# Substitutions in a nanobody designed against a lytic transglycosylase

Target, a lytic transglycosylase: MKKSLLALLAFSFSVQAAPQMCFTQAGRDFHIDPLLLTAIAIQESRLIPDAVNKANKNGSEDVCGMQINSSHYPELKRFNISRATLLHDPCLCVYTGAWVLARNFKAYGKNWDSVGMYNAGASVKNIGIRREYAKKIKSIYTILLTRQALLSPHPHPANDVKTVMNNKNPASPGE

Starting nanobody (VHH): DVQLVESGGGLVQPGGSLRLSCAASESISGIYFMAWYRQGPGEQRELVAVIIGPRYTRYADSVKGRFTISRDNAKNMVYLLMSNLRPEDTAVYYCNRTEDSPWGQGTQVTVSS

Here is the predicted structure of the unmutated complex.
Amino acid sequence: MKKSLLALLAFSFSVQAAPQMCFTQAGRDFHIDPLLLTAIAIQESRLIPDAVNKANKNGSEDVCGMQINSSHYPELKRFNISRATLLHDPCLCVYTGAWVLARNFKAYGKNWDSVGMYNAGASVKNIGIRREYAKKIKSIYTILLTRQALLSPHPHPANDVKTVMNNKNPASPGE
Amino acid sequence: DVQLVESGGGLVQPGGSLRLSCAASESISGIYFMAWYRQGPGEQRELVAVIIGPRYTRYADSVKGRFTISRDNAKNMVYLLMSNLRPEDTAVYYCNRTEDSPWGQGTQVTVSS
Repeated sequence: MKKSLLALLAFSFSVQAAPQMCFTQAGRDFHIDPLLLTAIAIQESRLIPDAVNKANKNGSEDVCGMQINSSHYPELKRFNISRATLLHDPCLCVYTGAWVLARNFKAYGKNWDSVGMYNAGASVKNIGIRREYAKKIKSIYTILLTRQALLSPHPHPANDVKTVMNNKNPASPGE
Repeated sequence: DVQLVESGGGLVQPGGSLRLSCAASESISGIYFMAWYRQGPGEQRELVAVIIGPRYTRYADSVKGRFTISRDNAKNMVYLLMSNLRPEDTAVYYCNRTEDSPWGQGTQVTVSS
């Protein structure tokens, strides 16, 4: 009458967390404010990790949450990073975007013009386009900074009215 | 241009371990991609491992779980810790960062009974 045999097939549910955009990790590793990387991803893809844009006039494409341009594919291929890898690994996409931005910062300094080069490159013919892009990123970044300051559980000088108002127009990215 | 010098190779039995070193001639703190490649007898050079920034790593499927890439920017060093070595890991191992960097002499790893 008593049956003591419970063969619980313990399916080990390794709930593998879906790969996520790793803004904090990449920002720390590249010495870039994670909120700046987040602002770029919001502008580029609205945080859609596998976004694809094929509408570029020069026939290139942009892929994943950071909208990595296909002009980077030859260099990335040396490291076994393909279009498919970028689309299926959101954290790698963020690292690649952080790398692109860090190269701009190294070459041209840490300023809003270098942020604009993320979209439009460094060509003098693109000054207007990269200024427009930098304004969009600066606006989103400033909103994110203000939100972070207002929601902090331990307010400090950065949370007072003067500091919050200064964050609406930061002098440089990642201050 | 950054010169890269590989060392730490040798003869090892199957199941053994080796640590390869890559010494850079100048600072690598501004070099975001560093990688190890290998070329076996009669084969093309293939990627083994890449490190992006200080700690984000990716590996070829053939070495996952056995090899670990790391770097020490203060010492201008990149490392490849190889464990549970197999005969098919026999190759000359190279480190590099970009296609513009010349390949070094490499370091020979031989896994043989």

The structures and binding effects described here were computed rather than measured. Residues are numbered sequentially along each chain, not by an antibody scheme.

The site was a mostly helical surface of the target. The nanobody's first binding loop, CDR1, set Tyr32 and Phe33 against a hydrophobic patch that included target Phe30, Phe79 and Trp99. CDR2 paired Arg55 with target Asp29 and Arg58 with target Asp89, while CDR3 and the framework hydrogen-bonded to target Arg78.

Each candidate was made from, and compared with, the best design up to that point, called the parent sequence.

## Gly30 to Glu

The predicted effect of Gly30 to Glu on binding was neutral. This CDR1 glycine had made a backbone hydrogen bond to target Lys106, and the glutamate instead lay against that lysine and formed a salt bridge. One polar interaction may simply have replaced another of similar worth. Gly30 stayed.

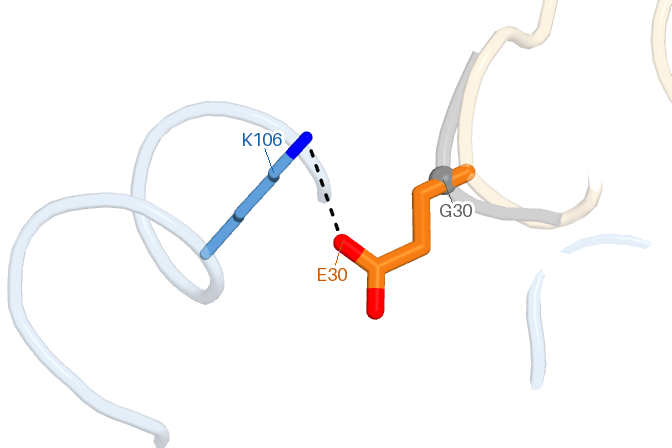
Binder Gly30 to Glu near target Lys106, with the old side chain gray, the new one orange and the target blue. These views use one predicted model apiece and draw its polar contacts as dashes; the text counts only contacts that most of the models share.

## Tyr32 to Ile, Arg55 to Ser and Tyr56 to Asn

With Tyr32 to Ile, Arg55 to Ser and Tyr56 to Asn, the candidate was predicted to bind far more weakly than the parent sequence. It could not be placed reliably on the target, so only the old contacts offered clues. Tyr32 had covered target Phe30, Trp99 and Ala102, and Arg55 had paired with target Asp29. Tyr56 had hydrogen-bonded to target Asp89 while resting on Cys91, Leu92 and Tyr95. Shrinking all three probably removed too much of the interface, and the set was dropped.

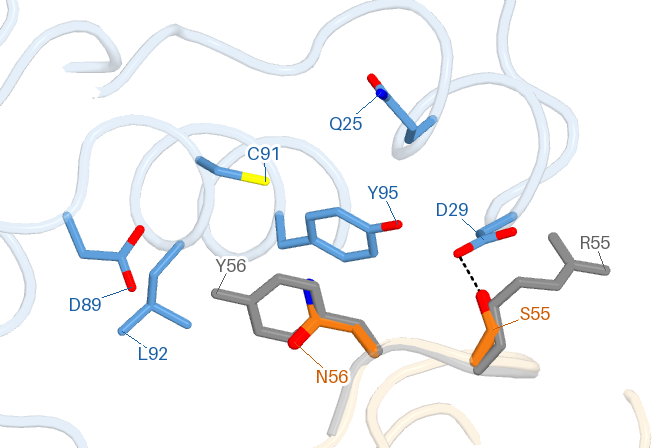
Binder Tyr56 to Asn and Arg55 to Ser, with target Asp29, Asp89, Leu92 and Tyr95.

## Val50 to Ser

The Val50 to Ser variant was expected to bind more weakly than the parent sequence. Either residue at this CDR2 position touched target Phe79, but a hydroxyl is usually a poorer partner for a phenyl ring than valine's methyl groups, which may explain the decline. Binder Leu47 also lost contact with target Asn80, although binder Phe33 and Arg58 gained contacts. Val50 was retained.

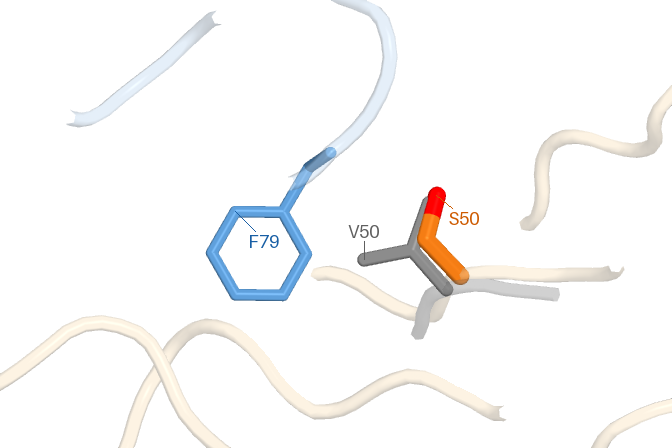
Binder Val50 to Ser, with target Phe79.

## Ile31 to Ala

The modelled affinity of the Ile31 to Ala variant came out ahead of the parent sequence. This CDR1 isoleucine had no steady contact, and alanine only grazed target Pro173. The clearer change was next door, where binder Tyr32 gained a hydrogen bond to the backbone of target Ala102 and a contact with Arg103. Trimming an unused side chain may have let the loop settle closer. Ala31 entered the parent sequence.

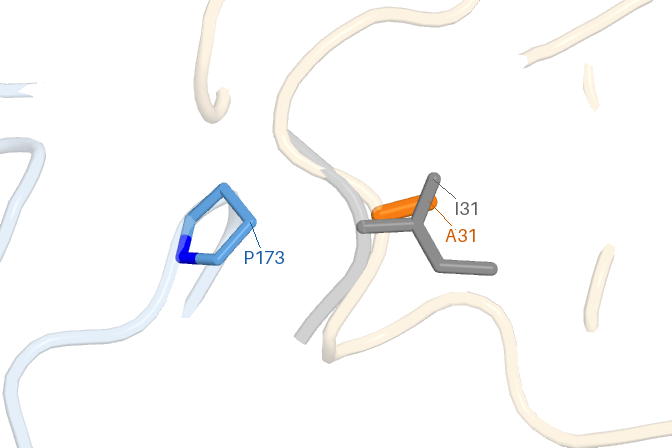
Binder Ile31 to Ala, with target Pro173.

## Ser29 to Asp, Gly30 to Asn and Phe33 to Ile

The computed effect of Ser29 to Asp, Gly30 to Asn and Phe33 to Ile, all in CDR1, was strongly unfavorable. The aspartate lost serine's faint contacts with the target's C-terminal tail, the asparagine leaned on target Lys106, and the isoleucine still met target Phe79 and Trp99. Binder Tyr32 lost its hydrogen bond to target Ala102. These modest shifts did not explain so large a drop, and the parent sequence stood.

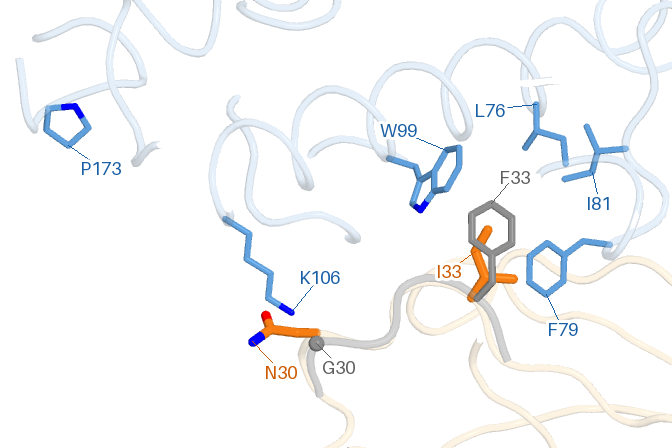
Binder Phe33 to Ile and Gly30 to Asn, with target Phe79, Trp99 and Lys106.

## Ile52 to Leu

With Ile52 to Leu in CDR2, predicted binding was far weaker than for the parent sequence. Leucine kept the contact with target Phe30 and added Tyr95, so the contacts gave no obvious reason. The two side chains are the same size but branch at different carbons, and isoleucine's shape may have fitted better against the target's rings. Ile52 stayed.

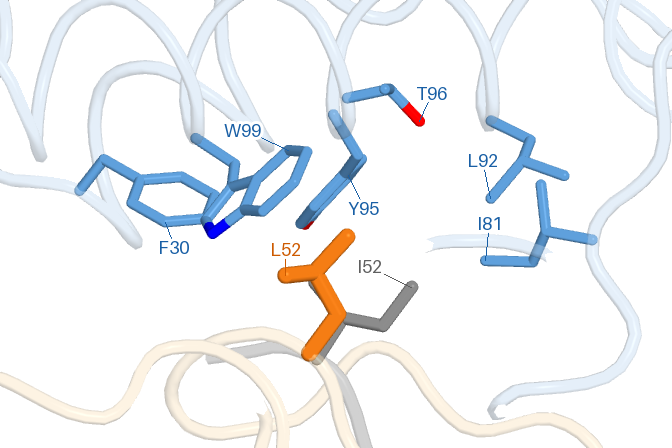
Binder Ile52 to Leu, with target Phe30, Leu92, Tyr95 and Trp99.

## Pro54 to Glu

The Pro54 to Glu variant was expected to bind more strongly than the parent sequence. This CDR2 proline had rested on target Asp29 and Gly174. Glutamate brought a like charge near Asp29, but both it and binder Arg55 now made backbone hydrogen bonds to that residue. Arg55 also reached target Gln25, and binder Arg58 reached target Thr85.

Proline has no backbone NH and restricts a loop's shape, so the benefit plausibly came from freeing the backbone rather than from adding an acid. Glu54 was carried forward with Ala31.

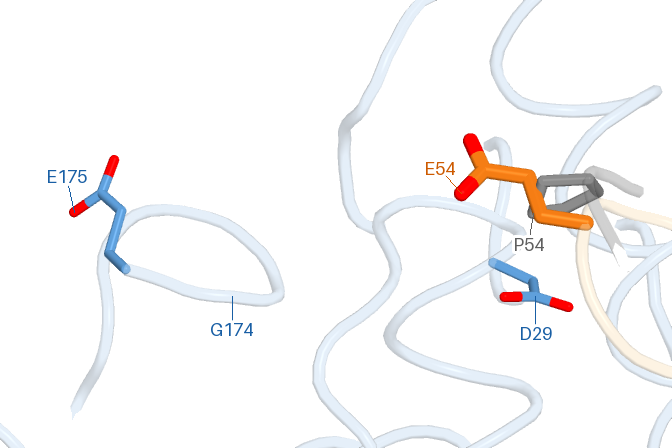
Binder Pro54 to Glu, with target Asp29, Gly174 and Glu175.

## Tyr32 to Ile, Ile52 to Val and Asn96 to Tyr

Combining Tyr32 to Ile, Ile52 to Val and Asn96 to Tyr left the modelled affinity far behind that of the parent sequence. Ile32 no longer reached target Ala102 or Arg103, and Val52 lost target Phe30. In CDR3, Tyr96 kept a hydrogen bond to target Arg78 and added packing there and on Phe79, but binder Thr98 lost its own bond to Arg78. The losses probably outweighed the gains, though no single substitution could be blamed. None was kept.

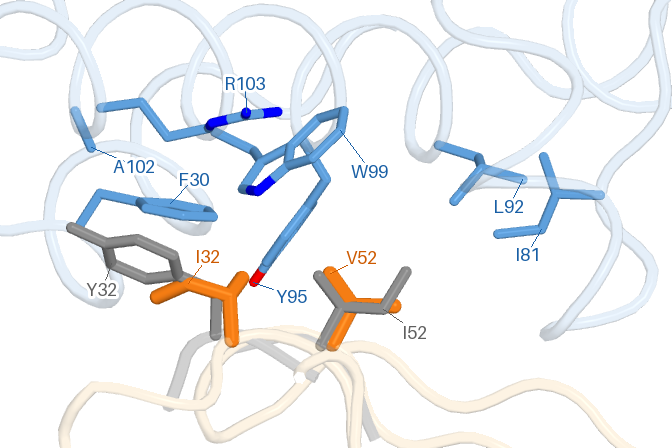
Binder Tyr32 to Ile and Ile52 to Val, with target Phe30, Tyr95, Trp99, Ala102 and Arg103.

## Thr98 to Ser

Thr98 to Ser had essentially no predicted effect on binding. This CDR3 position kept its backbone hydrogen bond to target Arg78 and picked up a contact with Phe79. A bond made through the backbone presumably had little need of threonine's methyl group. The parent sequence was unchanged.

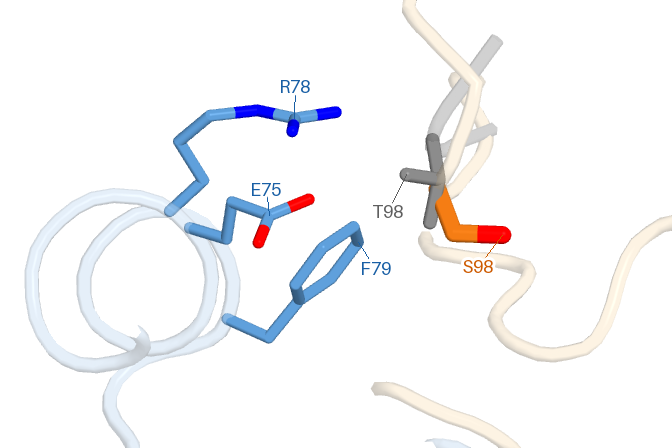
Binder Thr98 to Ser, with target Glu75, Arg78 and Phe79.

## Ile52 to Leu with Glu54 present

Evaluated again, now in the parent sequence carrying Glu54, Ile52 to Leu gave weaker predicted binding. Isoleucine had touched both target Phe30 and Tyr95, whereas leucine held only Tyr95. Gains elsewhere, including a salt bridge from binder Asp100 to target Arg78, evidently did not compensate. A decline in both backgrounds strengthened the case that shape mattered here, and Ile52 remained.

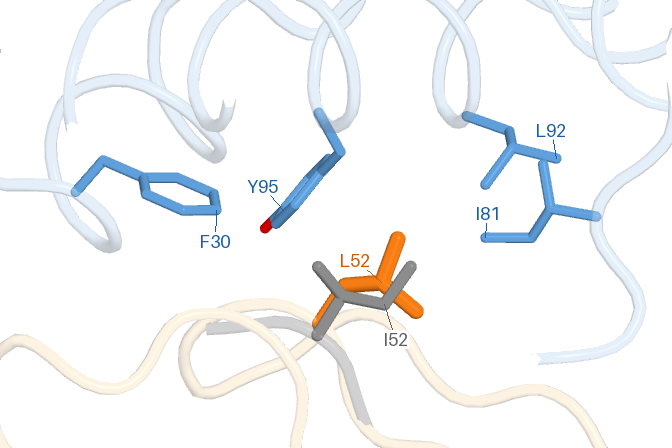
Binder Ile52 to Leu, with target Phe30, Ile81, Leu92 and Tyr95.

## Tyr32 to Asn, Asn96 to Trp and Arg97 to Tyr

The variant with Tyr32 to Asn, Asn96 to Trp and Arg97 to Tyr was expected to bind far more weakly than the parent sequence. Asn32 lost target Ala102 and Arg103 and left a polar amide against Phe30 and Trp99. Trp96 lay on target Arg78, but the hydrogen bonds to that arginine from binder positions 96 and 98 disappeared, and Tyr97 made no steady contact. Poorer packing and lost hydrogen bonds could both have contributed. The candidate was discarded.

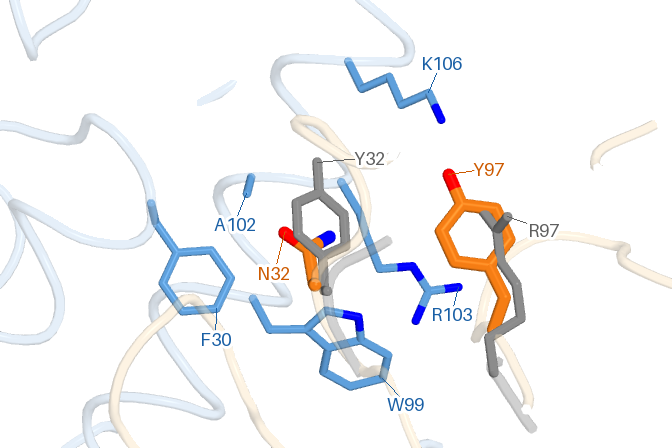
Binder Tyr32 to Asn and Arg97 to Tyr, with target Phe30, Trp99, Ala102 and Arg103.

## Gly53 to Ser, Arg55 to Tyr and Arg97 to Tyr

With Gly53 to Ser, Arg55 to Tyr and Arg97 to Tyr, computed affinity came out about even with the parent sequence. Tyr55 gave up the salt bridge to target Asp29 and the contact with Gln25, but kept the backbone hydrogen bond. Ser53 hydrogen-bonded to target Asp29, which glycine had only brushed, and Tyr97 remained peripheral. The gain and loss around Asp29 may have cancelled, and nothing was adopted.

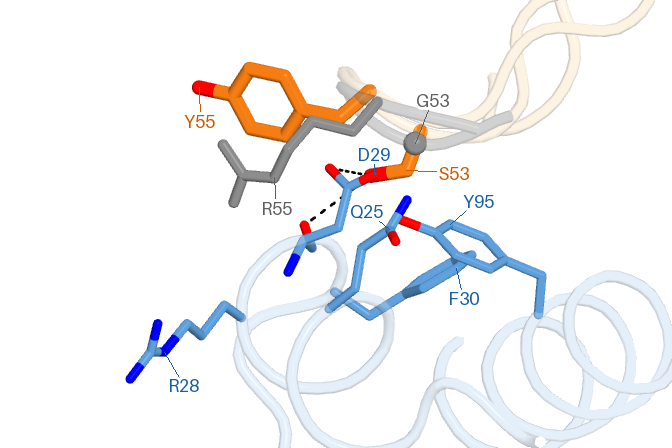
Binder Arg55 to Tyr and Gly53 to Ser, with target Gln25, Asp29 and Phe30.

## Asp100 to Gly

The modelled effect of Asp100 to Gly on binding was negligible. This CDR3 aspartate had no stable partner in the parent sequence, and glycine merely skimmed target Arg78, so there was probably little to lose or gain. Asp100 stayed.

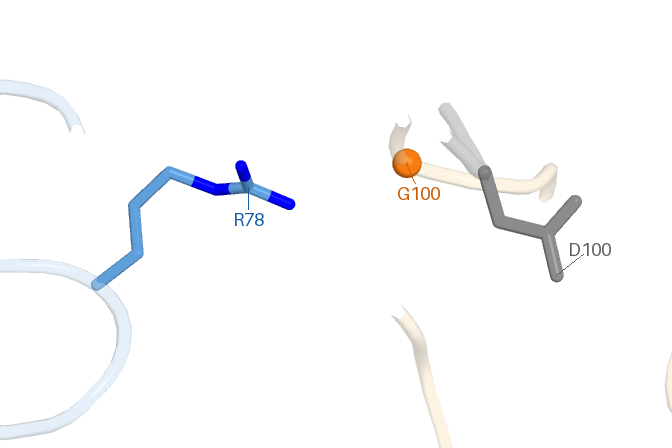
Binder Asp100 to Gly, with target Arg78.

## Tyr32 to Phe, Gly53 to His and Glu54 to Val

The candidate carrying Tyr32 to Phe, Gly53 to His and Glu54 to Val was predicted to bind far more weakly than the parent sequence. Phe32 preserved tyrosine's contacts, and His53 gained a hydrogen bond to the backbone of target Asp29. However, Val54 lost its backbone bond to that aspartate, and binder Ile52 came away from target Phe30 and Tyr95. The two CDR2 substitutions may have distorted their loop, although neither was tested alone. The set was rejected.

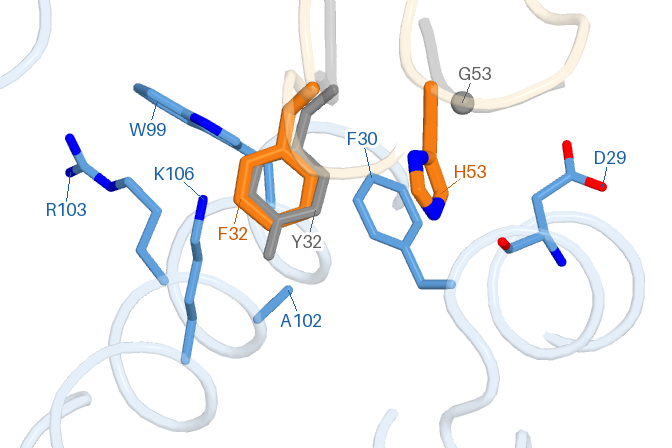
Binder Tyr32 to Phe and Gly53 to His, with target Asp29, Phe30, Trp99 and Ala102.

## Ile52 to Trp

The Ile52 to Trp variant was expected to show far weaker binding than the parent sequence. Tryptophan kept target Phe30 and Tyr95 and also reached Ile81, Leu92, Thr96 and Trp99. Meanwhile, binder Ala35 lost target Phe79, and binder Tyr37 lost its hydrogen bond to the backbone of target Arg78. The large indole probably made its extra contacts by prying apart a neighboring part of the interface. Ile52 was retained.

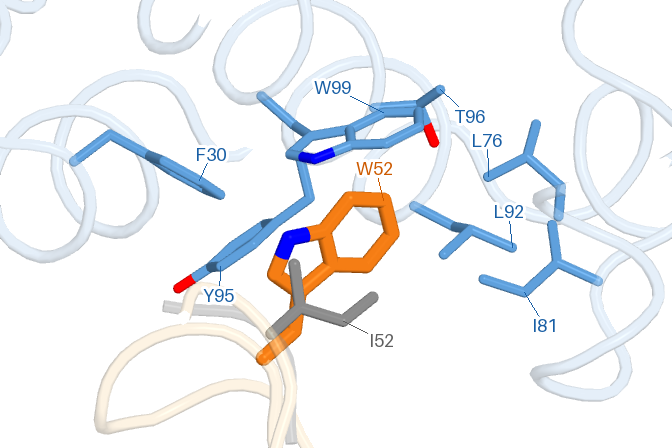
Binder Ile52 to Trp, with target Phe30, Ile81, Leu92, Tyr95 and Trp99.

## Gly30 to Asn, Phe33 to Ile and Thr98 to Ser

Together, Gly30 to Asn, Phe33 to Ile and Thr98 to Ser put predicted affinity ahead of the parent sequence. Asn30 hydrogen-bonded to the backbone of target Asp29 and lay against Phe30. Ile33 kept target Phe79 and Trp99 while losing Leu76, and Ser98 traded its bond to target Arg78 for contact with the same two rings.

CDR1 appeared to reseat itself. Binder Tyr32 left target Phe30, Trp99 and Ala102, while binder Ala31 gained a backbone hydrogen bond to target Trp99 and contacts with Ala102 and Lys106. Asn30 and Ile33 had fared badly alongside Ser29 to Asp in an earlier parent sequence, and Ser98 alone had been neutral, so the benefit seemed to depend on context. All three were carried forward.

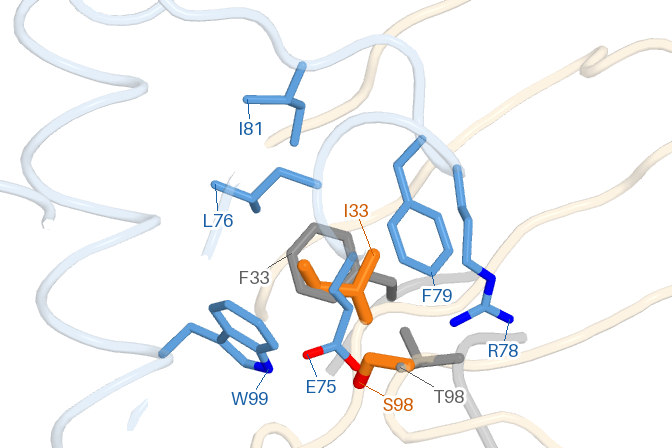
Binder Phe33 to Ile and Thr98 to Ser, with target Leu76, Arg78, Phe79 and Trp99.

## Tyr56 to Phe

The computed effect of Tyr56 to Phe on binding was neutral. Removing the hydroxyl cost the hydrogen bond to target Asp89, but the ring still rested on Cys91, Leu92 and Tyr95, and binder Arg58 formed a salt bridge to Asp89. Either the ring did most of the work or the new bridge compensated. Tyr56 stayed.

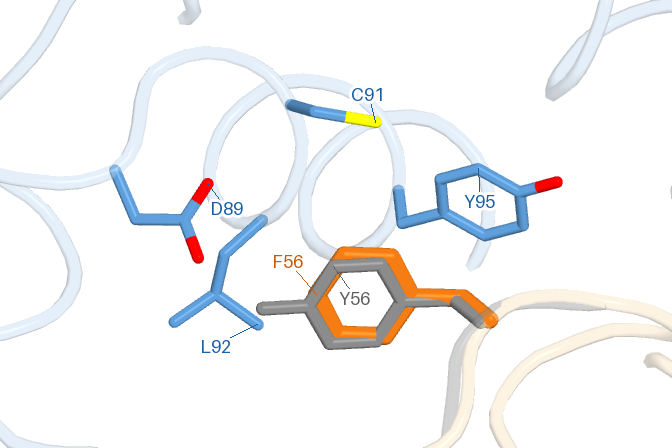
Binder Tyr56 to Phe, with target Asp89, Cys91, Leu92 and Tyr95.

## Glu99 to Gly

With Glu99 to Gly, the binder was predicted to bind more weakly than the parent sequence. This CDR3 glutamate had made a salt bridge to target Arg103 and a backbone hydrogen bond to Glu75, whereas glycine offered only a backbone bond to target Arg78. In CDR1, Asn30 and Ala31 lost their hydrogen bonds, and Tyr32 returned to target Phe30 and Trp99. The glutamate may therefore have helped hold the reseated arrangement, and it was kept.

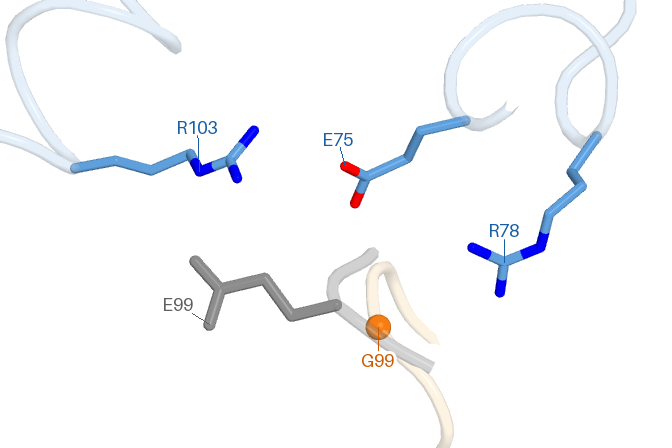
Binder Glu99 to Gly, with target Glu75, Arg78 and Arg103.

## The resulting design

The best design overall: DVQLVESGGGLVQPGGSLRLSCAASESISNAYIMAWYRQGPGEQRELVAVIIGERYTRYADSVKGRFTISRDNAKNMVYLLMSNLRPEDTAVYYCNRSEDSPWGQGTQVTVSS

It carried Gly30 to Asn, Ile31 to Ala, Phe33 to Ile, Pro54 to Glu and Thr98 to Ser. Its predicted binding was far better than that of the starting nanobody, and its interface was modelled with confidence.

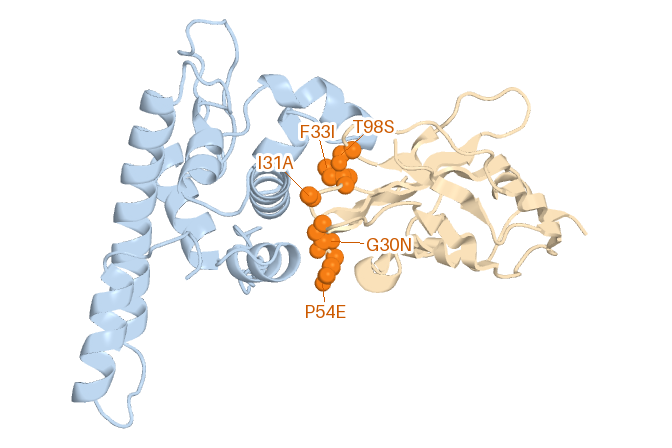
The final complex, with the target pale blue, the binder pale orange and side chains that differ from the start as orange spheres.

## What the predictions favored for this target

The predictions favored closely fitted, mostly nonpolar side chains against the target's aromatic residues. Binder Val50 and Ile33 met target Phe79, supported by binder Ala35, Leu47 and Ser98. Isoleucine at binder position 52 suited target Phe30 and Tyr95, and position 56 did about equally well with either tyrosine or phenylalanine.

Around that core, they favored residues that seemed to let the backbone hydrogen-bond: a small alanine at binder position 31, and glutamate in place of proline at 54. Binder Asn30 and Arg55 engaged target Asp29, while an acid at binder position 99 paired with target Arg103. Asn30, Ile33 and Ser98 were supported only as a set.

The predictions argued against a polar serine at binder position 50, leucine or tryptophan at 52, and removal of the side chain at 99. Every candidate that replaced binder Tyr32 also fared far worse, so keeping it was the cautious choice, although each of those candidates carried other substitutions too.